# Side-chain recognition between a minibinder and the repressor Rex

A loop tyrosine, with its broad aromatic ring and polar hydroxyl, stood out among the mostly helical residues of this site on Rex, the redox-sensing transcriptional repressor of Actinomycetes. The partner studied here was a helical minibinder of 94 residues. All structures and effects on binding came from a computer model's assessment of the interface, and none was measured.

Target sequence: MTGQAGGDPNGSGSAALAAASPDEAPRAPRPRAIPEATVGRLAVYLRVLTDPHAHRLQQQVEHGIVSSAELAAAAGVNPAGLRRDLSFLGSHGVRGVGYDVAKLIDEIRRVLGAHHHFRVALVGIGNLGQALAGYAGFGGRGFDIAALFDVDDDKIGRSVSGVQVRHLSEATQVCAAESITIGLIATPESVAQHVADALVEAGIHSILNFAPGLVTVPEGVEVRRVDLSLELQMLAFHETSRVGGAVL

Starting binder sequence: GVNYVAILLELLRRMERNARRLGLTGPADQAKMAGDLNTAMIMIVLAGNMPPDERERILEILRKELYSIPTMTDRDTEEMIALLRRIFAAADAE

Computed backbone of the complex, before any changes:
Amino acid sequence: MTGQAGGDPNGSGSAALAAASPDEAPRAPRPRAIPEATVGRLAVYLRVLTDPHAHRLQQQVEHGIVSSAELAAAAGVNPAGLRRDLSFLGSHGVRGVGYDVAKLIDEIRRVLGAHHHFRVALVGIGNLGQALAGYAGFGGRGFDIAALFDVDDDKIGRSVSGVQVRHLSEATQVCAAESITIGLIATPESVAQHVADALVEAGIHSILNFAPGLVTVPEGVEVRRVDLSLELQMLAFHETSRVGGAVL
Amino acid sequence: GVNYVAILLELLRRMERNARRLGLTGPADQAKMAGDLNTAMIMIVLAGNMPPDERERILEILRKELYSIPTMTDRDTEEMIALLRRIFAAADAE
Repeated sequence: MTGQAGGDPNGSGSAALAAASPDEAPRAPRPRAIPEATVGRLAVYLRVLTDPHAHRLQQQVEHGIVSSAELAAAAGVNPAGLRRDLSFLGSHGVRGVGYDVAKLIDEIRRVLGAHHHFRVALVGIGNLGQALAGYAGFGGRGFDIAALFDVDDDKIGRSVSGVQVRHLSEATQVCAAESITIGLIATPESVAQHVADALVEAGIHSILNFAPGLVTVPEGVEVRRVDLSLELQMLAFHETSRVGGAVL
Repeated sequence: GVNYVAILLELLRRMERNARRLGLTGPADQAKMAGDLNTAMIMIVLAGNMPPDERERILEILRKELYSIPTMTDRDTEEMIALLRRIFAAADAE
């Protein structure tokens, strides 16, 4: 059975160059089983294909075709490893020609979205909530604001970036229907605990709290408080100490 | 780059000066001011990470937020917005 010239291509013993039979190449995608290292490299391939300042594939991108050798060189990997990575996508490069750039980009985005795509509910559509809901950078990092909630009748029915504001009482049904697993709290402090409780009841176990103050959650739920001003104040203290402290 | 520490220090300086002038110096007032500062800085960082054509929307939301802060006068609000526009425009030109 080890008629394959072993796994040792340099050895003389078991390294039979048992040509991989046609059926042993991992050519079909295995979405659930894509290795983490492969996922990380897919992000690199995407950056190289899409960022004009990060690659030397300008001509290939313009013509719509890139070879595995060209993409591998631009990404700093060997072509065999790259082909193995892309086989997890179900990508069907044309032998002797290469990969359709637009199609490859779409396939990579789909896989990266499936592995890093977290659907998020945002509660509190005051000024901070509107700013957060409109920030496109979350989507580029694999977080999709899929639901917006408030209790203020003046806000219900409004849309931010294509997502309609719904009443917080709908959170359980909406979060289940939208497969939401992360909650953001952008409300005043006085209601933050009530909102945290509603999110927990809706099945949310990961909460990012932008509201002042602390919220209490049951065991098994993680809450992280965002205090950007404190972090920046700590940097300001460090910078003042570095300059000598004499300048106020 | 955008020097967010310098922005924070200028905003805090204005808020603290106004807090003293208005007698808003108790523990509850200090807690309110800390929360307001945090909310404003989050919006400022978000604005700095947006393309110029989308940034103005966030700056207008921030303006409304700053007008709602007890320790911000109308003059301080307008001066901070003008400062931020200059800072972001300078960063874009780099």

The binder's first helix lay against the target helix bearing Leu232, Gln233 and Ala236. Its second helix spanned the target surface from Val226 to that tyrosine, Tyr135, and its third faced target Asn127 and Ala131. Each round compared one binder substitution with the parent sequence, meaning the best design up to that point.

## Round 1: Ile61His

Ile61His, in the third helix, ranked about level with the parent sequence and was not kept. Isoleucine had touched target Asn127, while histidine reached Gln130 as well. The wider contact brought no predicted advantage.

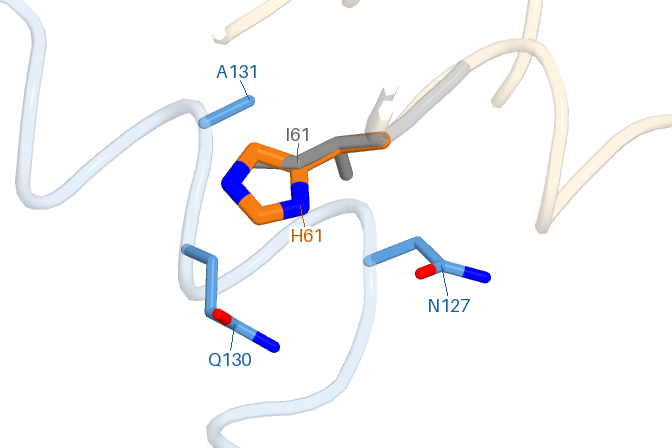
Ile61His near target Asn127, Gln130 and Ala131, with the old binder laid onto the new pose, the old side chain gray, the new one orange and target residues blue. Each close-up shows one of several predicted models, with close polar atoms joined by dashes; the description keeps to bonds found in a majority of the models.

## Round 2: Glu65Arg

Glu65Arg made the design far less likely to bind, by the model, and was dropped. This third-helix glutamate had rested against target Asn127 and hydrogen-bonded to it, whereas the variant could not be placed reliably. A carboxylate can accept a hydrogen bond from an amide, a role that the positively charged arginine probably could not fill.

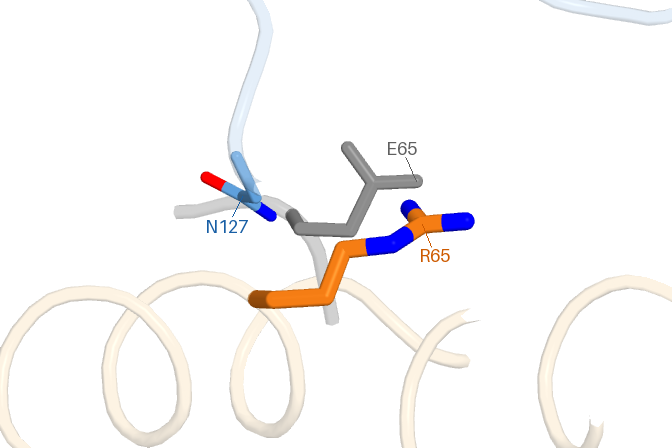
Glu65Arg beside target Asn127.

## Round 3: Asn49Gly

Asn49Gly, at the end of the second helix, left the ranking essentially unchanged, so asparagine stayed. Its contact with target Tyr135 dwindled to a graze with glycine, while binder Ile42 gained a contact with target Val226. Either the tyrosine contact was worth little or the two changes offset each other.

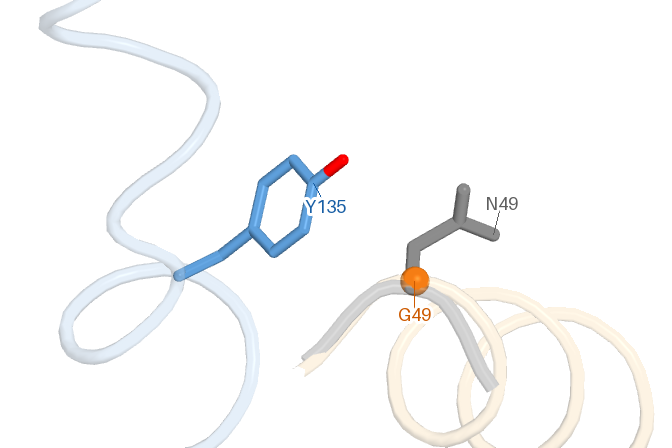
Asn49Gly beside target Tyr135.

## Round 4: Glu65Trp

Glu65Trp ranked far lower than the parent sequence and was set aside. The model gave no dependable arrangement to replace the glutamate's hydrogen bond with target Asn127. Tryptophan is neutral, so positive charge could not explain both results at this position. Loss of the acceptor, perhaps compounded by bulk, fitted better.

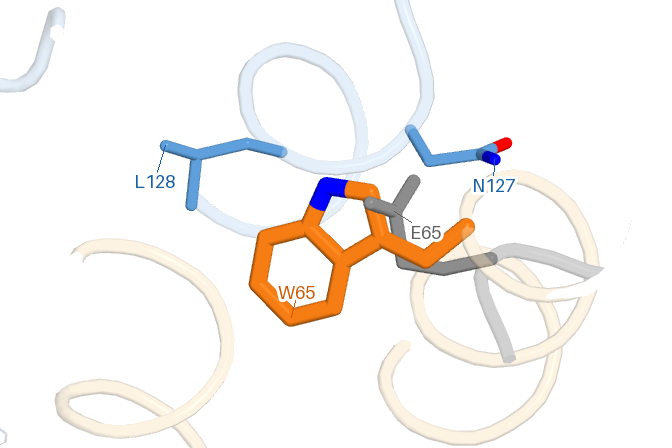
Glu65Trp, laid onto the parent's pose, with target Asn127 and Leu128.

## Round 5: Asn38Ile

Asn38Ile, in the second helix, was expected to hurt binding and was not adopted. The asparagine had hydrogen-bonded to the target backbone at Val226, Leu228 and Ser229 and lain against Asp227, where a strand led into a helix. The variant's placement was uncertain, but a hydrocarbon side chain would presumably leave those backbone groups without their polar partner.

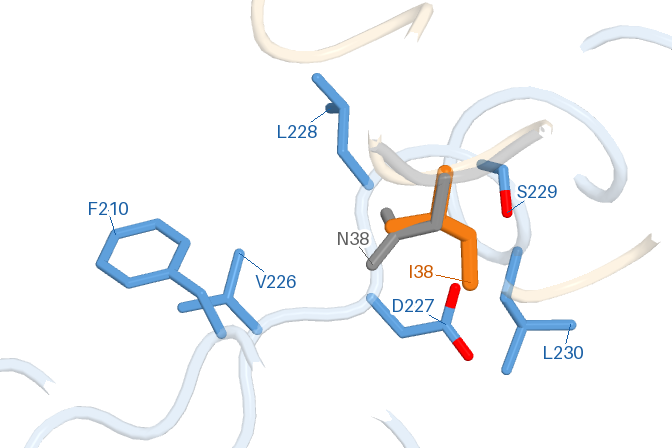
Asn38Ile, laid onto the parent's pose, with target Phe210 and Val226 through Leu230.

## Round 6: Leu9Arg

With Leu9Arg in the first helix, the design was about as likely to bind as before, by the model, and the parent sequence stood. Leucine had touched target Ala236, while arginine found no lasting partner. That small hydrophobic contact appeared dispensable, perhaps because binder Val5 also met Ala236.

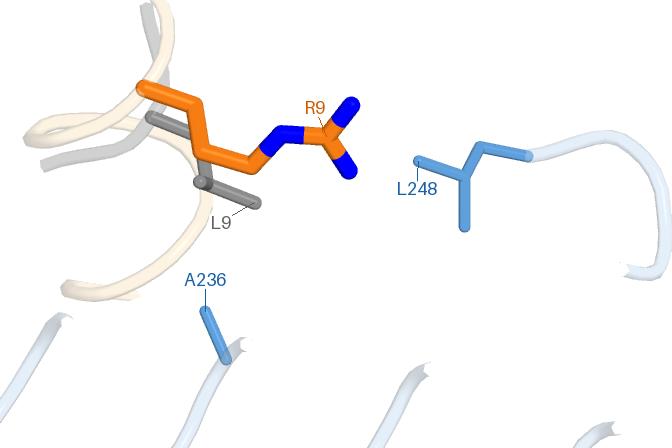
Leu9Arg with target Ala236 and Leu248.

## Round 7: Met41His

Met41His ranked lower and was discarded. From the second helix, methionine had leaned on target Leu232, but the histidine variant had no well-defined bound position. A flexible, nonpolar chain probably suited the leucine surface better than a rigid, polar ring.

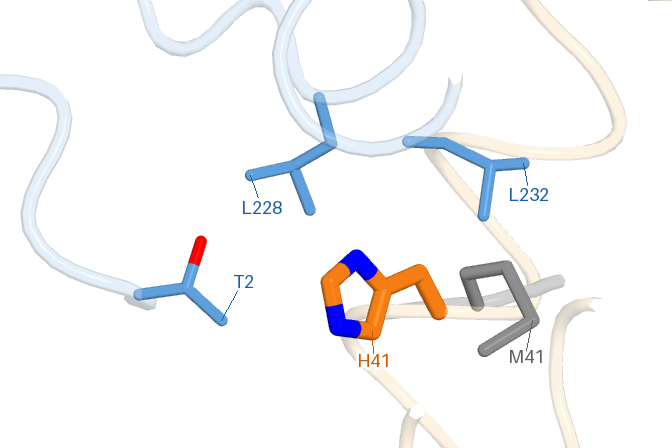
Met41His with target Thr2, Leu228 and Leu232.

## Round 8: Asn38Leu

Asn38Leu left the design less likely to bind, by the model, so asparagine was retained. No trustworthy geometry emerged for the variant. Leucine is close to asparagine in size and shape, which suggested that the hydrogen bonds to the target backbone mattered more than simply filling the space.

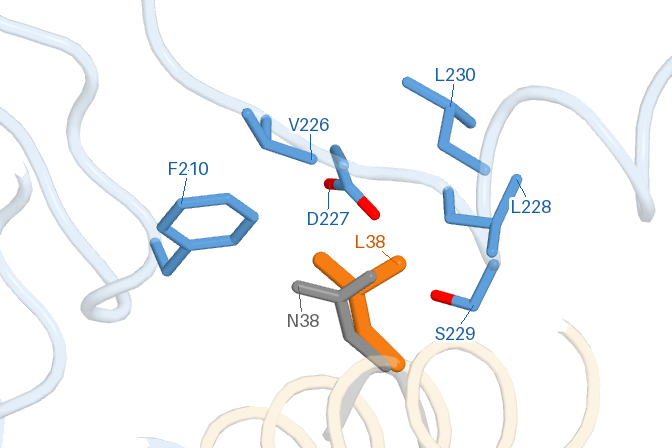
Asn38Leu, superposed on the parent's pose, with target Phe210 and Val226 through Leu230.

## Round 9: Asn38Thr

Asn38Thr ranked far lower and was rejected. The model could not settle how this variant sat on the target. Although polar, threonine is shorter than asparagine, and its hydroxyl probably could not bridge the same backbone groups as an amide with separate donor and acceptor atoms. The contacts did not explain why it fared worse than the hydrocarbons.

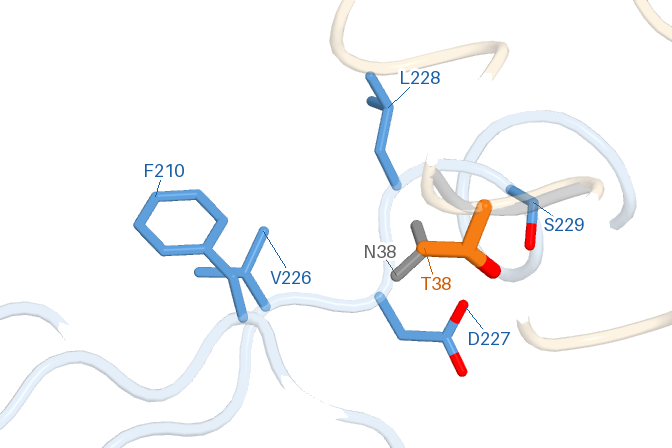
Asn38Thr, laid onto the parent's pose, with target Phe210 and Val226 through Ser229.

## Round 10: Leu12Ser

Leu12Ser, in the first helix, was expected neither to help nor to hurt, and was not carried forward. Leucine and serine each only brushed target Gln233, so there was apparently little interaction to lose by shortening the side chain.

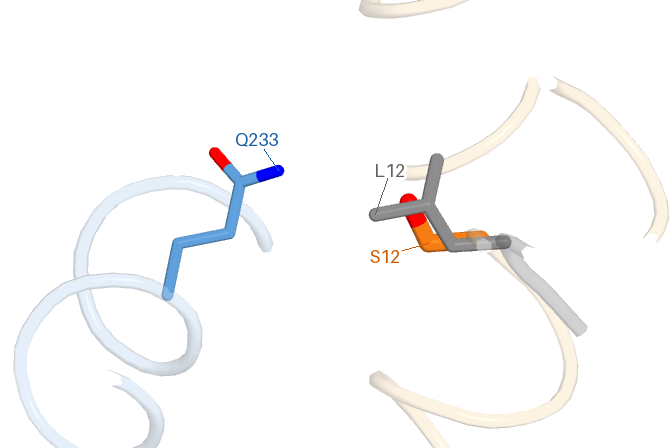
Leu12Ser beside target Gln233.

## Round 11: Ile58Trp

Ile58Trp ranked below the parent sequence, which remained in place. This third-helix isoleucine had sat against target Ala131, and with tryptophan the binding geometry became uncertain. An alanine lets a neighbouring helix approach closely, plausibly leaving too little room for an indole ring.

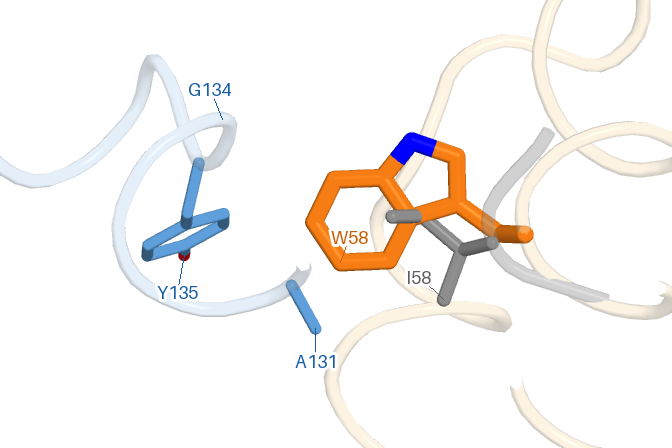
Ile58Trp with target Ala131, Gly134 and Tyr135.

## Round 12: Glu65Pro

Glu65Pro was expected to hurt and was not kept. The variant yielded no reliable complex. Proline's side chain could not replace the hydrogen bond to target Asn127, and its ring may also have disturbed the helix. Why it cost less than arginine or tryptophan was not evident from the contacts.

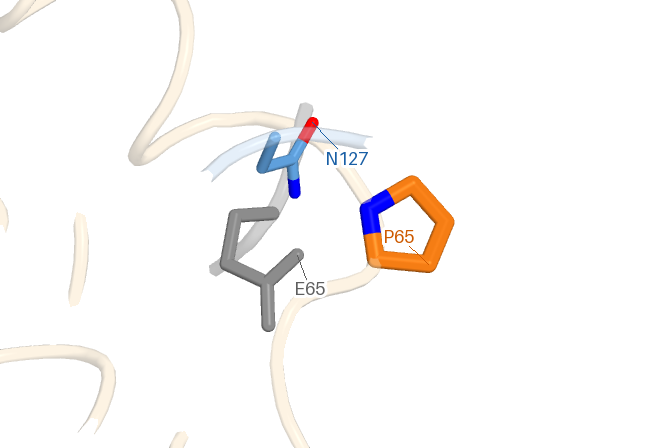
Glu65Pro beside target Asn127.

## Round 13: Ile42Ala

Ile42Ala made the design much less likely to bind, by the model, and isoleucine stayed. In the second helix, it had nestled among target Leu128, Phe210 and Leu228, linking separate stretches of the target chain. The variant could not be positioned with confidence, but alanine's methyl group probably left this hydrophobic cluster underfilled.

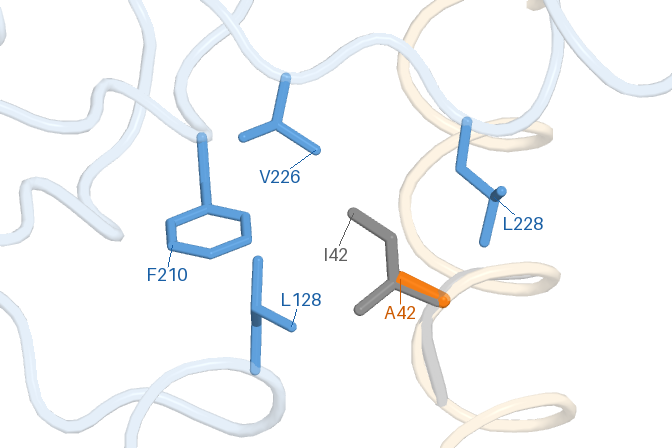
Ile42Ala, superposed on the parent's pose, with target Leu128, Phe210, Val226 and Leu228.

## Round 14: Ile61Leu

Ile61Leu ranked far higher, and the variant became the parent sequence. Where isoleucine had met only target Asn127, leucine also lay against Gln130 and Ala131. Elsewhere, binder Asn49 lost its contact with target Tyr135.

Moving the branch one carbon farther from the backbone may have improved the fit to the target helix, and leucine also tends to favor helices more than isoleucine does. Histidine had reached Gln130 without benefit, so nonpolar packing that extended to Ala131 was a likelier explanation than the Gln130 contact alone.

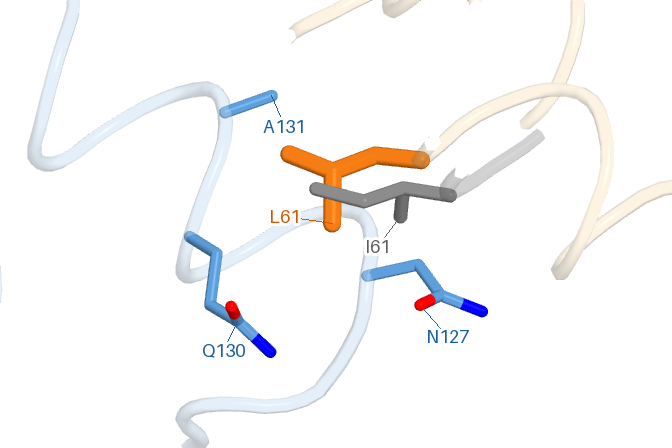
Ile61Leu with target Asn127, Gln130 and Ala131.

## Round 15: Leu12Lys

Leu12Lys, added to the Leu61 parent, was expected to help and was carried forward. In that parent, Leu12 had made no consistent contact, whereas lysine rested against target Gln233. Binder Asn38 meanwhile lost a packing contact with target Ser229. Since serine had made no difference here, lysine's reach seemed more relevant than polarity alone, and no hydrogen bond or salt bridge was seen for it.

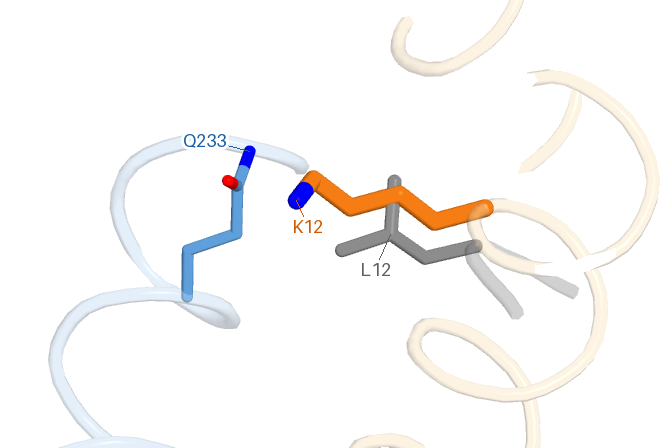
Leu12Lys beside target Gln233.

## Round 16: Met50Ser

Met50Ser ranked higher than the parent carrying Leu61 and Lys12, and was kept. In the loop after the second helix, methionine had pressed against target Tyr135, which serine scarcely reached. The reduced contact did not itself explain the gain, although a small polar residue may have suited the loop better.

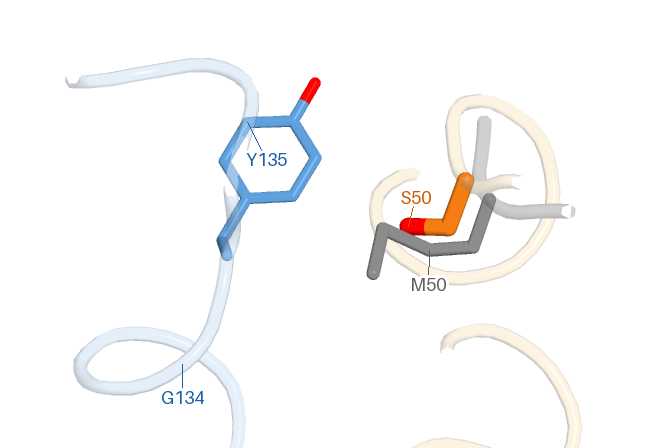
Met50Ser with target Gly134 and Tyr135.

## The design with Leu12Lys, Met50Ser and Ile61Leu

The best design overall combined these substitutions and ranked far higher than the start.

Final binder sequence: GVNYVAILLELKRRMERNARRLGLTGPADQAKMAGDLNTAMIMIVLAGNSPPDERERILELLRKELYSIPTMTDRDTEEMIALLRRIFAAADAE

Its interface was predicted with confidence. Binder Asn38 and Glu65 kept their hydrogen bonds, Asn49 again touched target Tyr135, and binder Arg57 hydrogen-bonded to the backbone of target Gln130. Binder Met41 was no longer among the steady contacts.

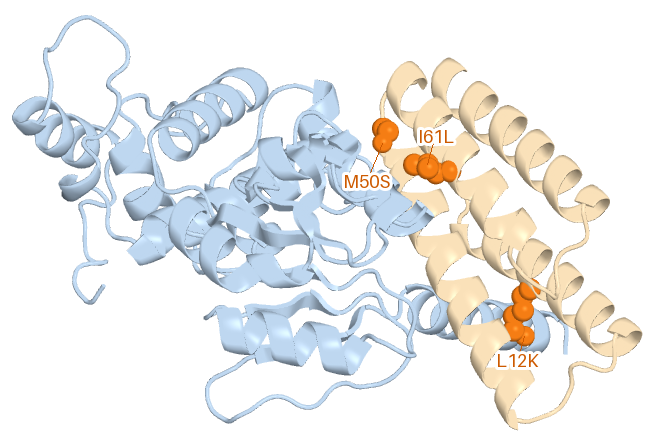
The whole final complex, with the target pale blue, the binder pale orange and the side chains that differ from the start as orange spheres.

## What Rex asked of a binder

The predictions favored an interface carried by binder Asn38, Ile42 and Glu65. These supplied an amide for the target backbone at Val226, Leu228 and Ser229, a substantial hydrophobic side chain for the cluster around target Phe210, and a carboxylate for target Asn127. Around them, the model preferred leucine at binder position 61 against the target helix from Asn127 to Ala131, a long lysine at 12 reaching target Gln233, and a small serine at 50. Close contact with target Tyr135 from position 49 or 50 appeared unnecessary, as did the leucine at 9.

The predictions argued against trading the amide at 38 for a hydrocarbon or a short hydroxyl, replacing the glutamate at 65, shrinking the side chain at 42, or placing a polar ring at 41 or a bulky one at 58.